# Nanobody design against a Rieske-like protein from Ferrimonas balearica

Target sequence: MPWIPLPPADLPSLPNHLQLSQTFPDLLLYQDPYSHRLYAMHNRNPLNLAEALMDGVVVHLGEHPVLAIADAHFALATGDCLELPAMALPVVPTRRWQQQMEIYLPSH

Starting nanobody (VHH): DVQLQASGGGSVQAGGSLRLSCVASQNLSNFPAMGWYRQVPGSQRERVALIYGDLIYYAGSVEGRFTISRDNAKNSIYLQMNNLKPEDSAVYYCRAAEDDEYWGQGTQVTVSS

Modelled complex:
């Protein structure tokens, strides 16, 4: 089954930063403090390997969170880079199922 | 499964206008990102316009001439293209995205001088 329950201890709490999952290697998580939506992505910076995605700051442009890093802005919902159309975060789908957060990891 | 149907292309003289339409098979509120891309044969597809939530971005080459818009009641996005130039000739594709992305089949725009 490609949908996997996220343990409650992995739920991120930082309001402006990504957090590394304690359970899943290379998984970064962010929970929007306003909408309560969970966002997930693989921990791979599409711009520069020297600057980690965890160094970025999550800000809201309008109603939607973006990751601000290295003068670029990445939409957390889709991974799109607003400045550089060829770049994208490797987003991981999430859902709420029966009051539980799940992530989509088809190889797990 | 999500389907996007693009339409509104055609031939027009330089300086003219066209309005592209893209109808989604699902409610547009499901897609935080929507946009228009274009491709000339032999080149990579380039982003022309992006809506992300309430934010709108344009490629520099079309800013001030093109306007992207959304009509949630009709499950549609549009691209109003004014003051068209021969270099705007391309196949235009609409995109709607959340975790997955979906593309329209394309609509040809041809601008003659």
């Amino acid at each position: 089954m490609p949908w996997i329950p996220l343990p409650p201890a992995d739920l991120p709490s930082l309001p402006n930063h990504l957090q590394l999952s304690q359970t899943f290697p290379d998984l970064l998580l962010y929970q929007d403090p306003y909408s309560h939506r969970l966002y997930a992505m693989h921990n791979r910076n599409p711009l520069n390997l020297a600057e980690a995605l965890m160094d970025g700051v999550v800000v809201h442009l309008g109603e939607h969170p973006v990751l601000a890093i290295a003068d670029a802005h990445f939409a957390l919902a889709t991974g799109d880079c607003l400045e550089l159309p060829a770049m994208a975060l490797p987003v991981v789908p999430t859902r709420r199922w029966q009051q539980q957060m799940e992530i989509y990891l088809p190889s797990h | 499964d999500v389907q996007l149907q693009a339409s509104g292309g055609g031939s027009v003289q330089a300086g003219g206008s066209l309005r592209l339409s893209c109808v989604a098979s699902q409610n547009l509120s499901n897609f935080p990102a929507m946009g228009w891309y274009r491709q000339v044969p032999g080149s990579q597809r380039e982003r022309v316009a992006l809506i992300y939530g309430d934010l709108i971005y344009y490629a520099g080459s079309v800013e001030g001439r093109f306007t992207i818009s959304r009509d949630n009641a009709k499950n549609s996005i549009y691209l109003q293209m004014n003051n068209l130039k021969p270099e705007d000739s391309a196949v235009y594709y609409c995109r709607a995205a959340e975790d997955d992305e979906y593309w329209g089949q394309g609509t040809q725009v041809t601008v003659s001088s």

The target was a Rieske-like [2Fe-2S] domain-containing protein, possibly just one domain of it. The site combined strand residues (Arg37, Leu61, His64 to Val66, Ala75, Thr94) with loop residues (Ala77, Thr78, Asp80 to Pro85, Val92, Pro93).

In the starting binder, CDR1 rested on target Ala77 and Thr78, CDR2 covered a largely nonpolar patch, and CDR3 formed salt bridges with target Asp80 and Arg37. Framework Arg47 hydrogen-bonded to the backbone of target Cys81 and Leu82.

All structures and binding effects here were computed, not measured. Each variant was built on and compared with the reference, the best design up to that point. Numbering is sequential along each chain, not by an antibody scheme.

## p.Tyr52Phe

Introducing p.Tyr52Phe into the binder raised its predicted affinity. In CDR2, Tyr52 had lain against target His64, Val66, Ala75 and Ala77 and hydrogen-bonded to the backbone of Pro65 and Ala77. Phe52 gave up those bonds and Ala77 but reached Leu61 and Leu82, and binder Leu50 also met target Leu82. A ring without a hydroxyl probably sat better in this hydrophobic patch. The variant became the reference.

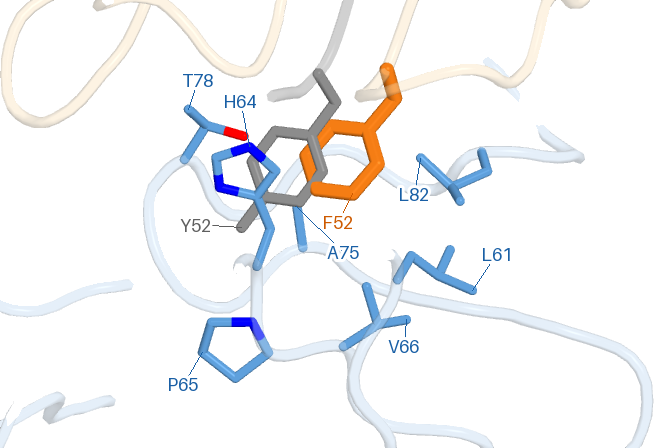
The p.Tyr52Phe mutation, old side chain gray and new orange, with target Leu61, His64, Val66, Ala75 and Leu82 in blue. These views use one predicted model apiece and draw its polar contacts as dashes; the description keeps to bonds found in a majority of the models.

## p.Glu98Asp

Due to p.Glu98Asp, the modelled interaction was greatly reinforced. Both acids at this CDR3 position formed a salt bridge with target Arg37. With Asp98, neighbouring binder Asp99 made backbone hydrogen bonds with target Ala77 and Thr94 and lay against Pro93. The shorter side chain may have drawn the loop closer while preserving the charge pair. Asp98 was carried forward.

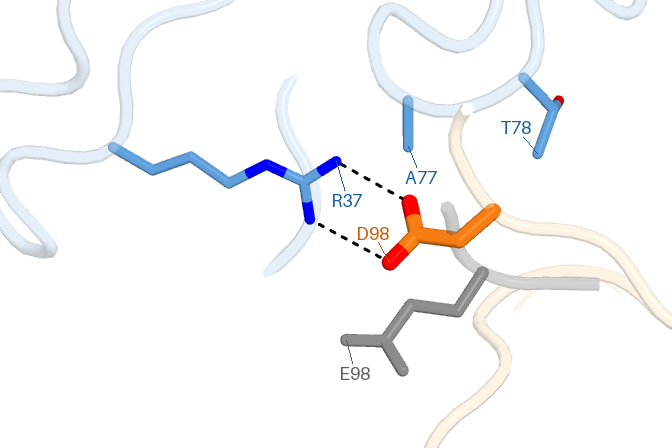
The p.Glu98Asp mutation with target Arg37, Ala77 and Thr78.

## p.Ile56Pro

For the p.Ile56Pro variant, predicted affinity held steady. Neither residue at this CDR2 position engaged the target consistently. Binder Asp99 lost its contacts with target Ala77, Pro93 and Thr94 at no evident cost, so those contacts alone may not have explained the previous gain. The reference was unchanged.

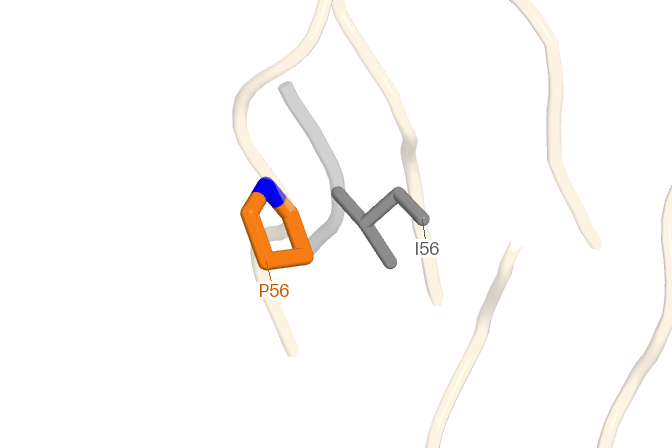
The p.Ile56Pro mutation, with no target residue near enough to draw.

## p.Asp99Tyr/p.Asp100Phe

Basically, p.Asp99Tyr/p.Asp100Phe left predicted binding where it was. In CDR3, Tyr99 lost the backbone bond to target Ala77 but spread over Arg37, Tyr39, Val92, Pro93 and Thr94, hydrogen-bonding to Arg37, Thr94 and the Leu38 backbone. Phe100 leaned on target Trp3 and Pro93, whereas Asp100 had only grazed Pro93. This edge of the site accommodated aromatic rings, but the extra contact brought no net benefit, and the pair was dropped.

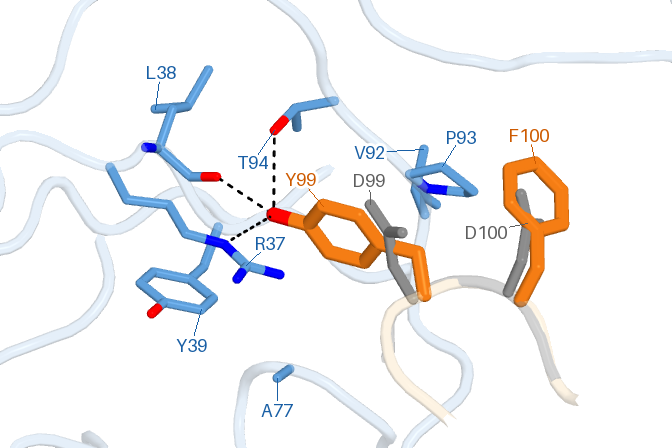
The p.Asp99Tyr/p.Asp100Phe mutations with target Arg37, Leu38, Tyr39, Pro93 and Thr94.

## p.Ala33Gln/p.Gly53Glu/p.Asp100Ala

With p.Ala33Gln/p.Gly53Glu/p.Asp100Ala, the direction of predicted binding was downward. Ala33 in CDR1 and Gly53 in CDR2 had only brushed the target. Gln33 now hydrogen-bonded to target Thr78 and Asp80, while Glu53 lay against Leu61 and hydrogen-bonded to His64. Binder Tyr57 also reached target Glu83.

However, Ala100 lost the faint contact with target Pro93, and binder Asp99 lost its hold on Ala77, Pro93 and Thr94. Larger side chains may have displaced the binder, though no single mutation could be blamed. None was kept.

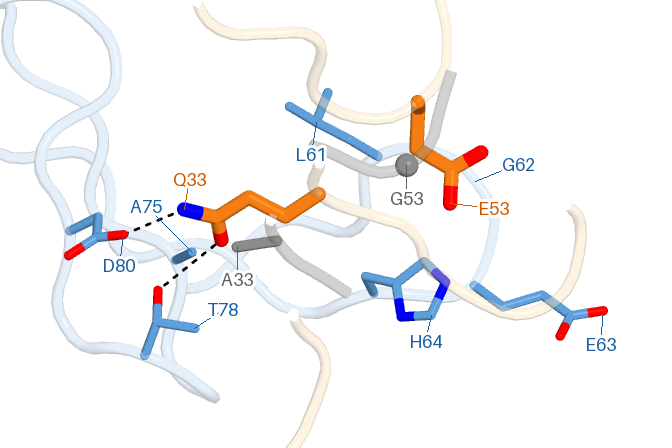
The p.Ala33Gln and p.Gly53Glu mutations with target Leu61, His64, Thr78 and Asp80.

## p.Ala33Asn

Introducing p.Ala33Asn sharply lowered predicted affinity. Unlike alanine, Asn33 hydrogen-bonded to target Thr78 and Asp80, and binder Leu55 gained contact with target Leu61. But the salt bridge from binder Asp98 to target Arg37 disappeared, as did the contacts of Asp99 with target Ala77 and Pro93. As in the Gln33 variant, new bonds from CDR1 coincided with losses in CDR3, suggesting little room for an amide here. Ala33 stayed.

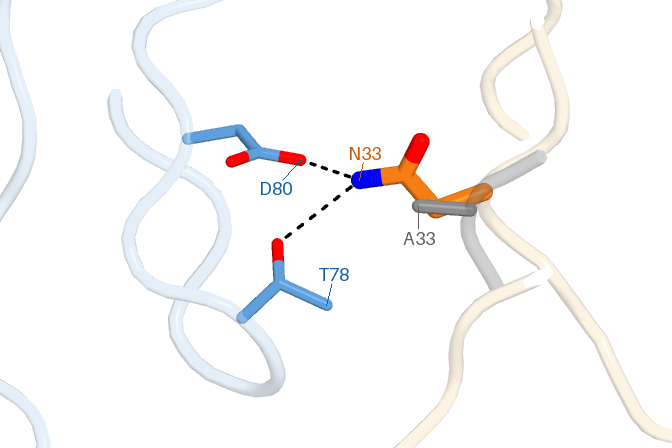
The p.Ala33Asn mutation with target Thr78 and Asp80.

## p.Tyr57Asn/p.Arg95Ser

Due to p.Tyr57Asn/p.Arg95Ser, the modelled interaction was severely undermined, and the binder could not be placed reliably. In the reference, Tyr57 of CDR2 covered target Leu82 and Arg95 of CDR3 paired with target Asp80. Small, neutral polar residues could supply neither the hydrophobic surface nor the charge. Either loss might have been responsible, and both mutations were discarded.

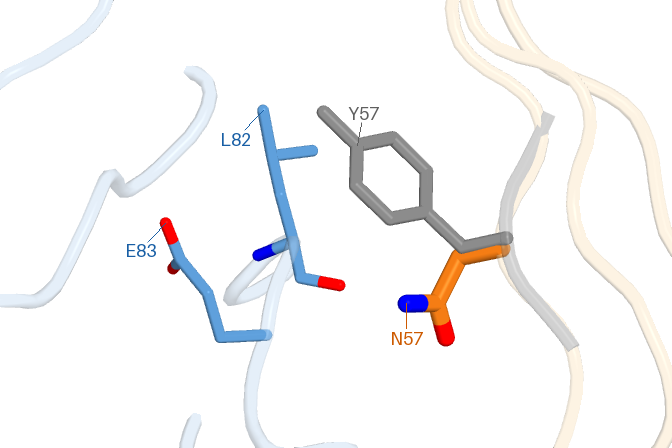
The p.Tyr57Asn mutation, overlaid on the reference pose, with target Leu82 and Glu83.

## p.Phe52Tyr/p.Arg95Gly/p.Asp99Gly

For the p.Phe52Tyr/p.Arg95Gly/p.Asp99Gly variant, predicted affinity declined steeply, and no dependable binding mode emerged. Tyr52 restored a hydroxyl that had already scored less well. Gly95 removed the partner of target Asp80, and Gly99 removed a side chain beside target Pro93. The glycines may also have loosened CDR3. These effects could not be separated, and the reference stood.

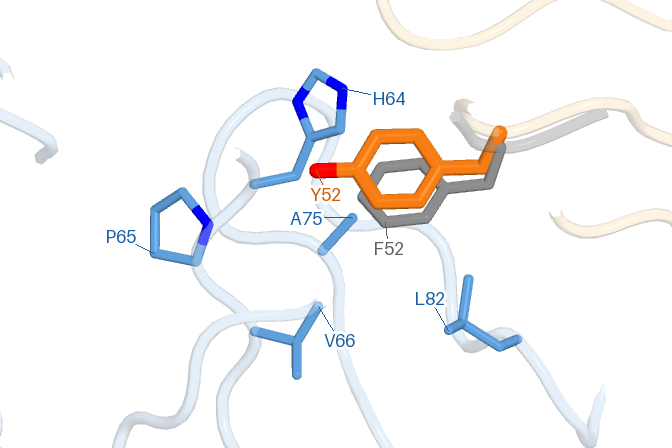
The p.Phe52Tyr mutation, overlaid on the reference pose, with target His64, Pro65, Val66, Ala75 and Leu82.

## p.Phe52Arg

Basically, p.Phe52Arg pushed predicted binding far downward, leaving the binder's position uncertain. Phe52 had nestled among target His64, Val66, Ala75 and Leu82. Arginine would probably have had to bury a charge there without an acidic partner. Together with the tyrosine result, this pointed to a preference for a nonpolar ring, and Phe52 was retained.

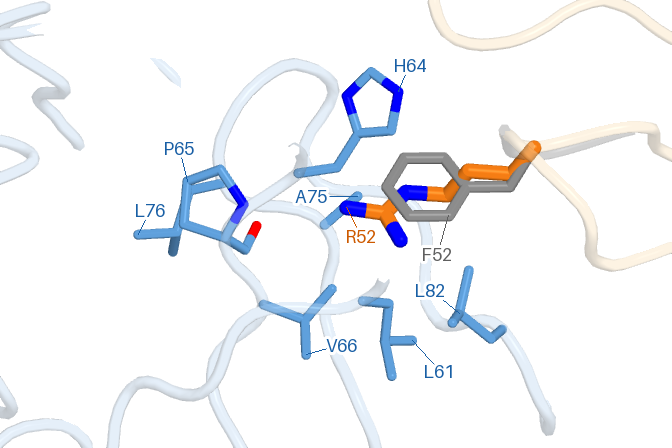
The p.Phe52Arg mutation, overlaid on the reference pose, with target Leu61, His64, Val66, Ala75 and Leu82.

## p.Asp99Ser

With p.Asp99Ser, predicted binding moved in neither direction. Ser99 kept the backbone-to-backbone hydrogen bond with target Ala77, which needs no particular side chain, but lost Pro93 and Thr94. An acid therefore seemed dispensable at this CDR3 position. The mutation was not adopted.

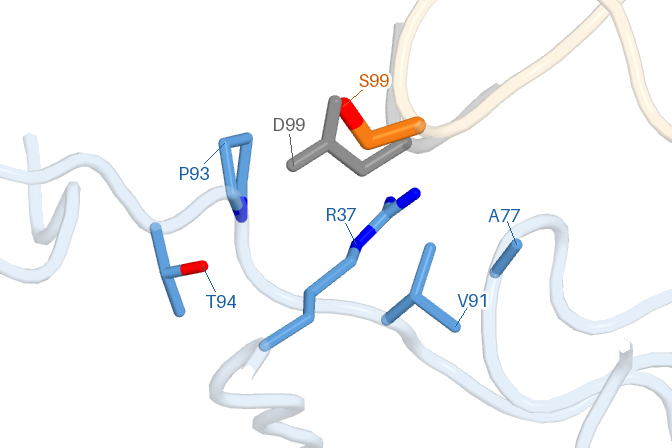
The p.Asp99Ser mutation with target Arg37, Ala77, Pro93 and Thr94.

## p.Met34Thr/p.Ile56Pro

Introducing p.Met34Thr/p.Ile56Pro raised predicted affinity. Neither position 34 in CDR1 nor position 56 in CDR2 held a lasting contact with the target, before or after, so contacts did not explain the result. Pro56 alone had been neutral, which implicated Thr34 or the combination, perhaps through loop shape. Both entered the reference.

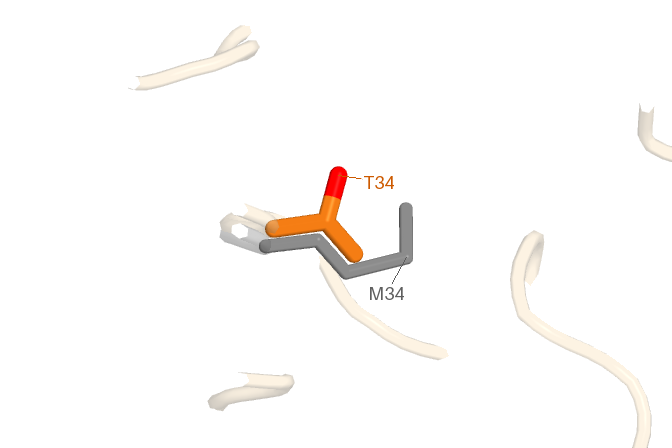
The p.Met34Thr mutation, with no target residue within drawing range.

## p.Leu50Val/p.Gly53Thr/p.Tyr57Phe

Due to p.Leu50Val/p.Gly53Thr/p.Tyr57Phe, the modelled interaction was badly weakened, and the complex had no trustworthy arrangement. All three mutations lay in CDR2. Leu50 had skimmed target Asp80 and Leu82, Gly53 had skimmed Leu61 and His64, and Tyr57 had rested on Leu82. The β-branched valine and threonine might have distorted the loop around binder Phe52, but this variant isolated no cause. It was set aside.

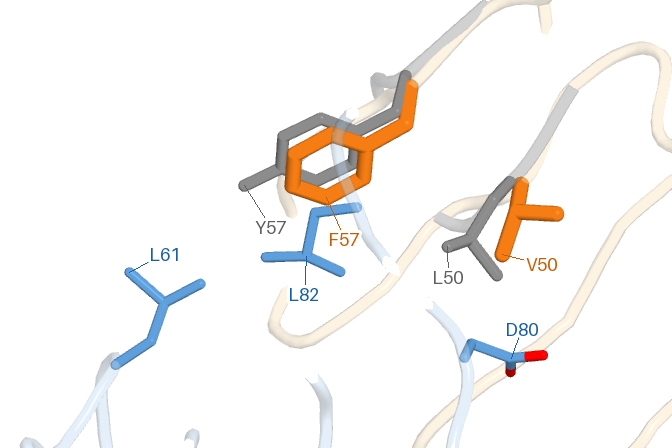
The p.Tyr57Phe and p.Leu50Val mutations, overlaid on the reference pose, with target Leu61, Asp80 and Leu82.

## p.Arg95Tyr/p.Ala97Tyr

For the p.Arg95Tyr/p.Ala97Tyr variant, predicted affinity fell markedly, with no reliable docking geometry. Tyr95 could not replace the salt bridge to target Asp80, and Tyr97 added bulk to CDR3 where alanine had just reached target Thr78. Every variant lacking Arg95 had fared this way, which suggested that the charge pair mattered, although each carried other mutations too. Neither tyrosine was kept.

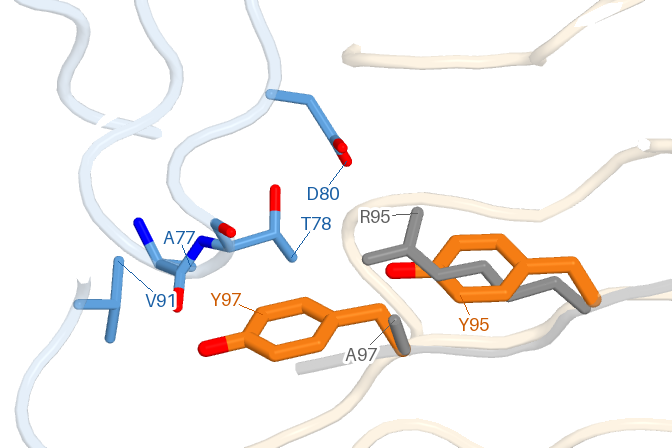
The p.Arg95Tyr/p.Ala97Tyr mutations, overlaid on the reference pose, with target Ala77, Thr78 and Asp80.

## p.Tyr57Phe

Basically, p.Tyr57Phe left predicted binding level. Phe57 covered target Leu82 as tyrosine had, and binder Leu55 settled against target Leu61. The hydroxyl thus appeared unnecessary, and the earlier CDR2 triple mutant had probably suffered from Val50, Thr53 or the combination. Tyr57 remained in the reference.

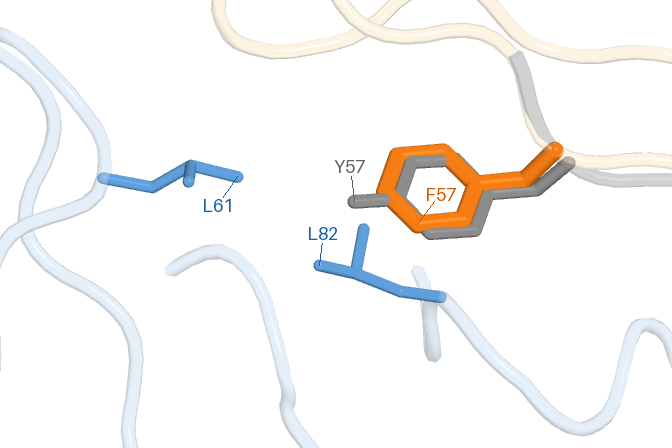
The p.Tyr57Phe mutation with target Leu61 and Leu82.

## p.Asn30Ile/p.Leu55Arg/p.Asp99Gln

With p.Asn30Ile/p.Leu55Arg/p.Asp99Gln, the direction of predicted binding was upward. Position 30 in CDR1 had no stable target contact with either residue, and Arg55 in CDR2 only grazed target Leu61, as leucine had. Gln99 preserved the contacts with target Pro93 and the Thr94 backbone and added a hydrogen bond to the Thr94 side chain. Its longer reach may have helped, but Tyr99 had also bonded to Thr94 in a variant that gained nothing, so credit could not be assigned. All three were carried forward.

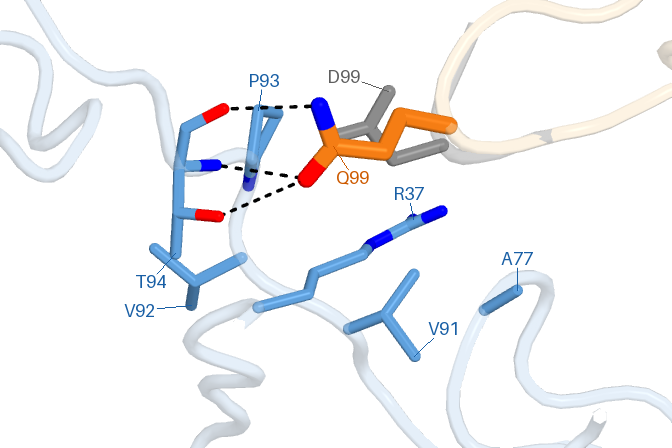
The p.Asp99Gln mutation with target Arg37, Val92, Pro93 and Thr94.

## p.Tyr57Phe with Arg55 present

Introducing p.Tyr57Phe into the updated reference kept its predicted affinity about the same. Phe57 retained target Leu82 and extended to Leu61, which binder Arg55 now also lay against. Either ring again seemed adequate, and the reference kept Tyr57.

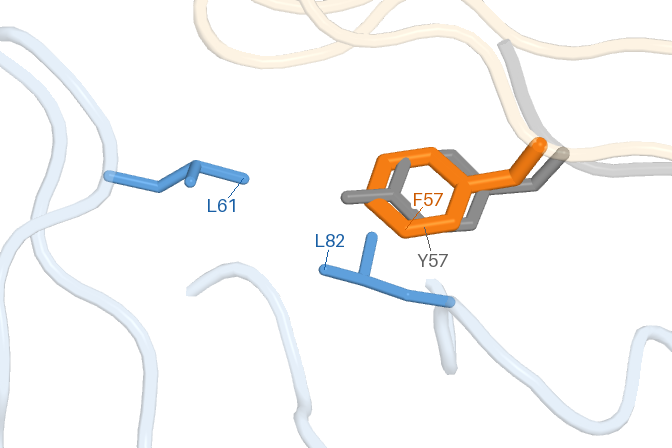
The p.Tyr57Phe mutation in the Arg55 background, with target Leu61 and Leu82.

## Final design and site preferences

The best design was p.Asn30Ile/p.Met34Thr/p.Tyr52Phe/p.Leu55Arg/p.Ile56Pro/p.Glu98Asp/p.Asp99Gln. Its predicted binding was far better than that of the starting nanobody, and its interface was modelled with confidence.

Final sequence: DVQLQASGGGSVQAGGSLRLSCVASQNLSIFPATGWYRQVPGSQRERVALIFGDRPYYAGSVEGRFTISRDNAKNSIYLQMNNLKPEDSAVYYCRAADQDEYWGQGTQVTVSS

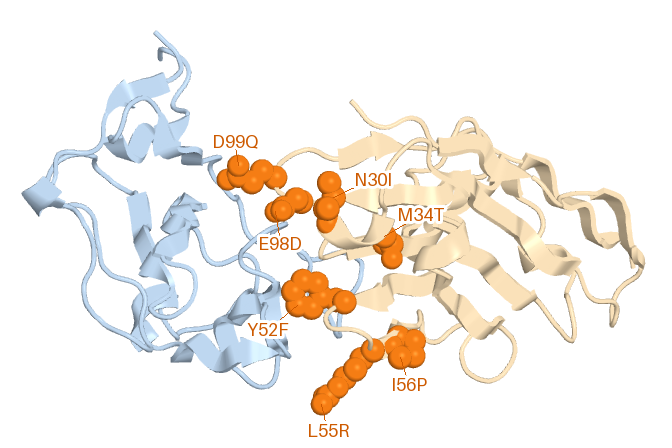
The final complex, with the target pale blue, the binder pale orange and the mutated side chains as orange spheres.

The predictions favored a hydrophobic CDR2 contact supported by salt bridges from CDR3. Binder position 52 did best with phenylalanine against target Leu61, His64, Val66, Ala75 and Leu82, while position 57 accepted tyrosine or phenylalanine over Leu82. The short acid Asp98 was preferred opposite target Arg37, and Arg95 appeared important opposite Asp80.

Binder position 99 was tolerant and ended as glutamine beside target Pro93 and Thr94. Binder Arg47, on the target Cys81 and Leu82 backbone, and Pro32, finally against His64, completed the interface but were never varied.

The predictions argued against a hydroxyl or positive charge at position 52 and an amide at position 33. Less certainly, since these changes came only in combinations, they disfavored replacing Arg95, enlarging Gly53 or Ala97, and putting a small polar residue at position 57. Added contacts were no guarantee of better predicted binding, particularly when the Asp98 salt bridge was lost in exchange.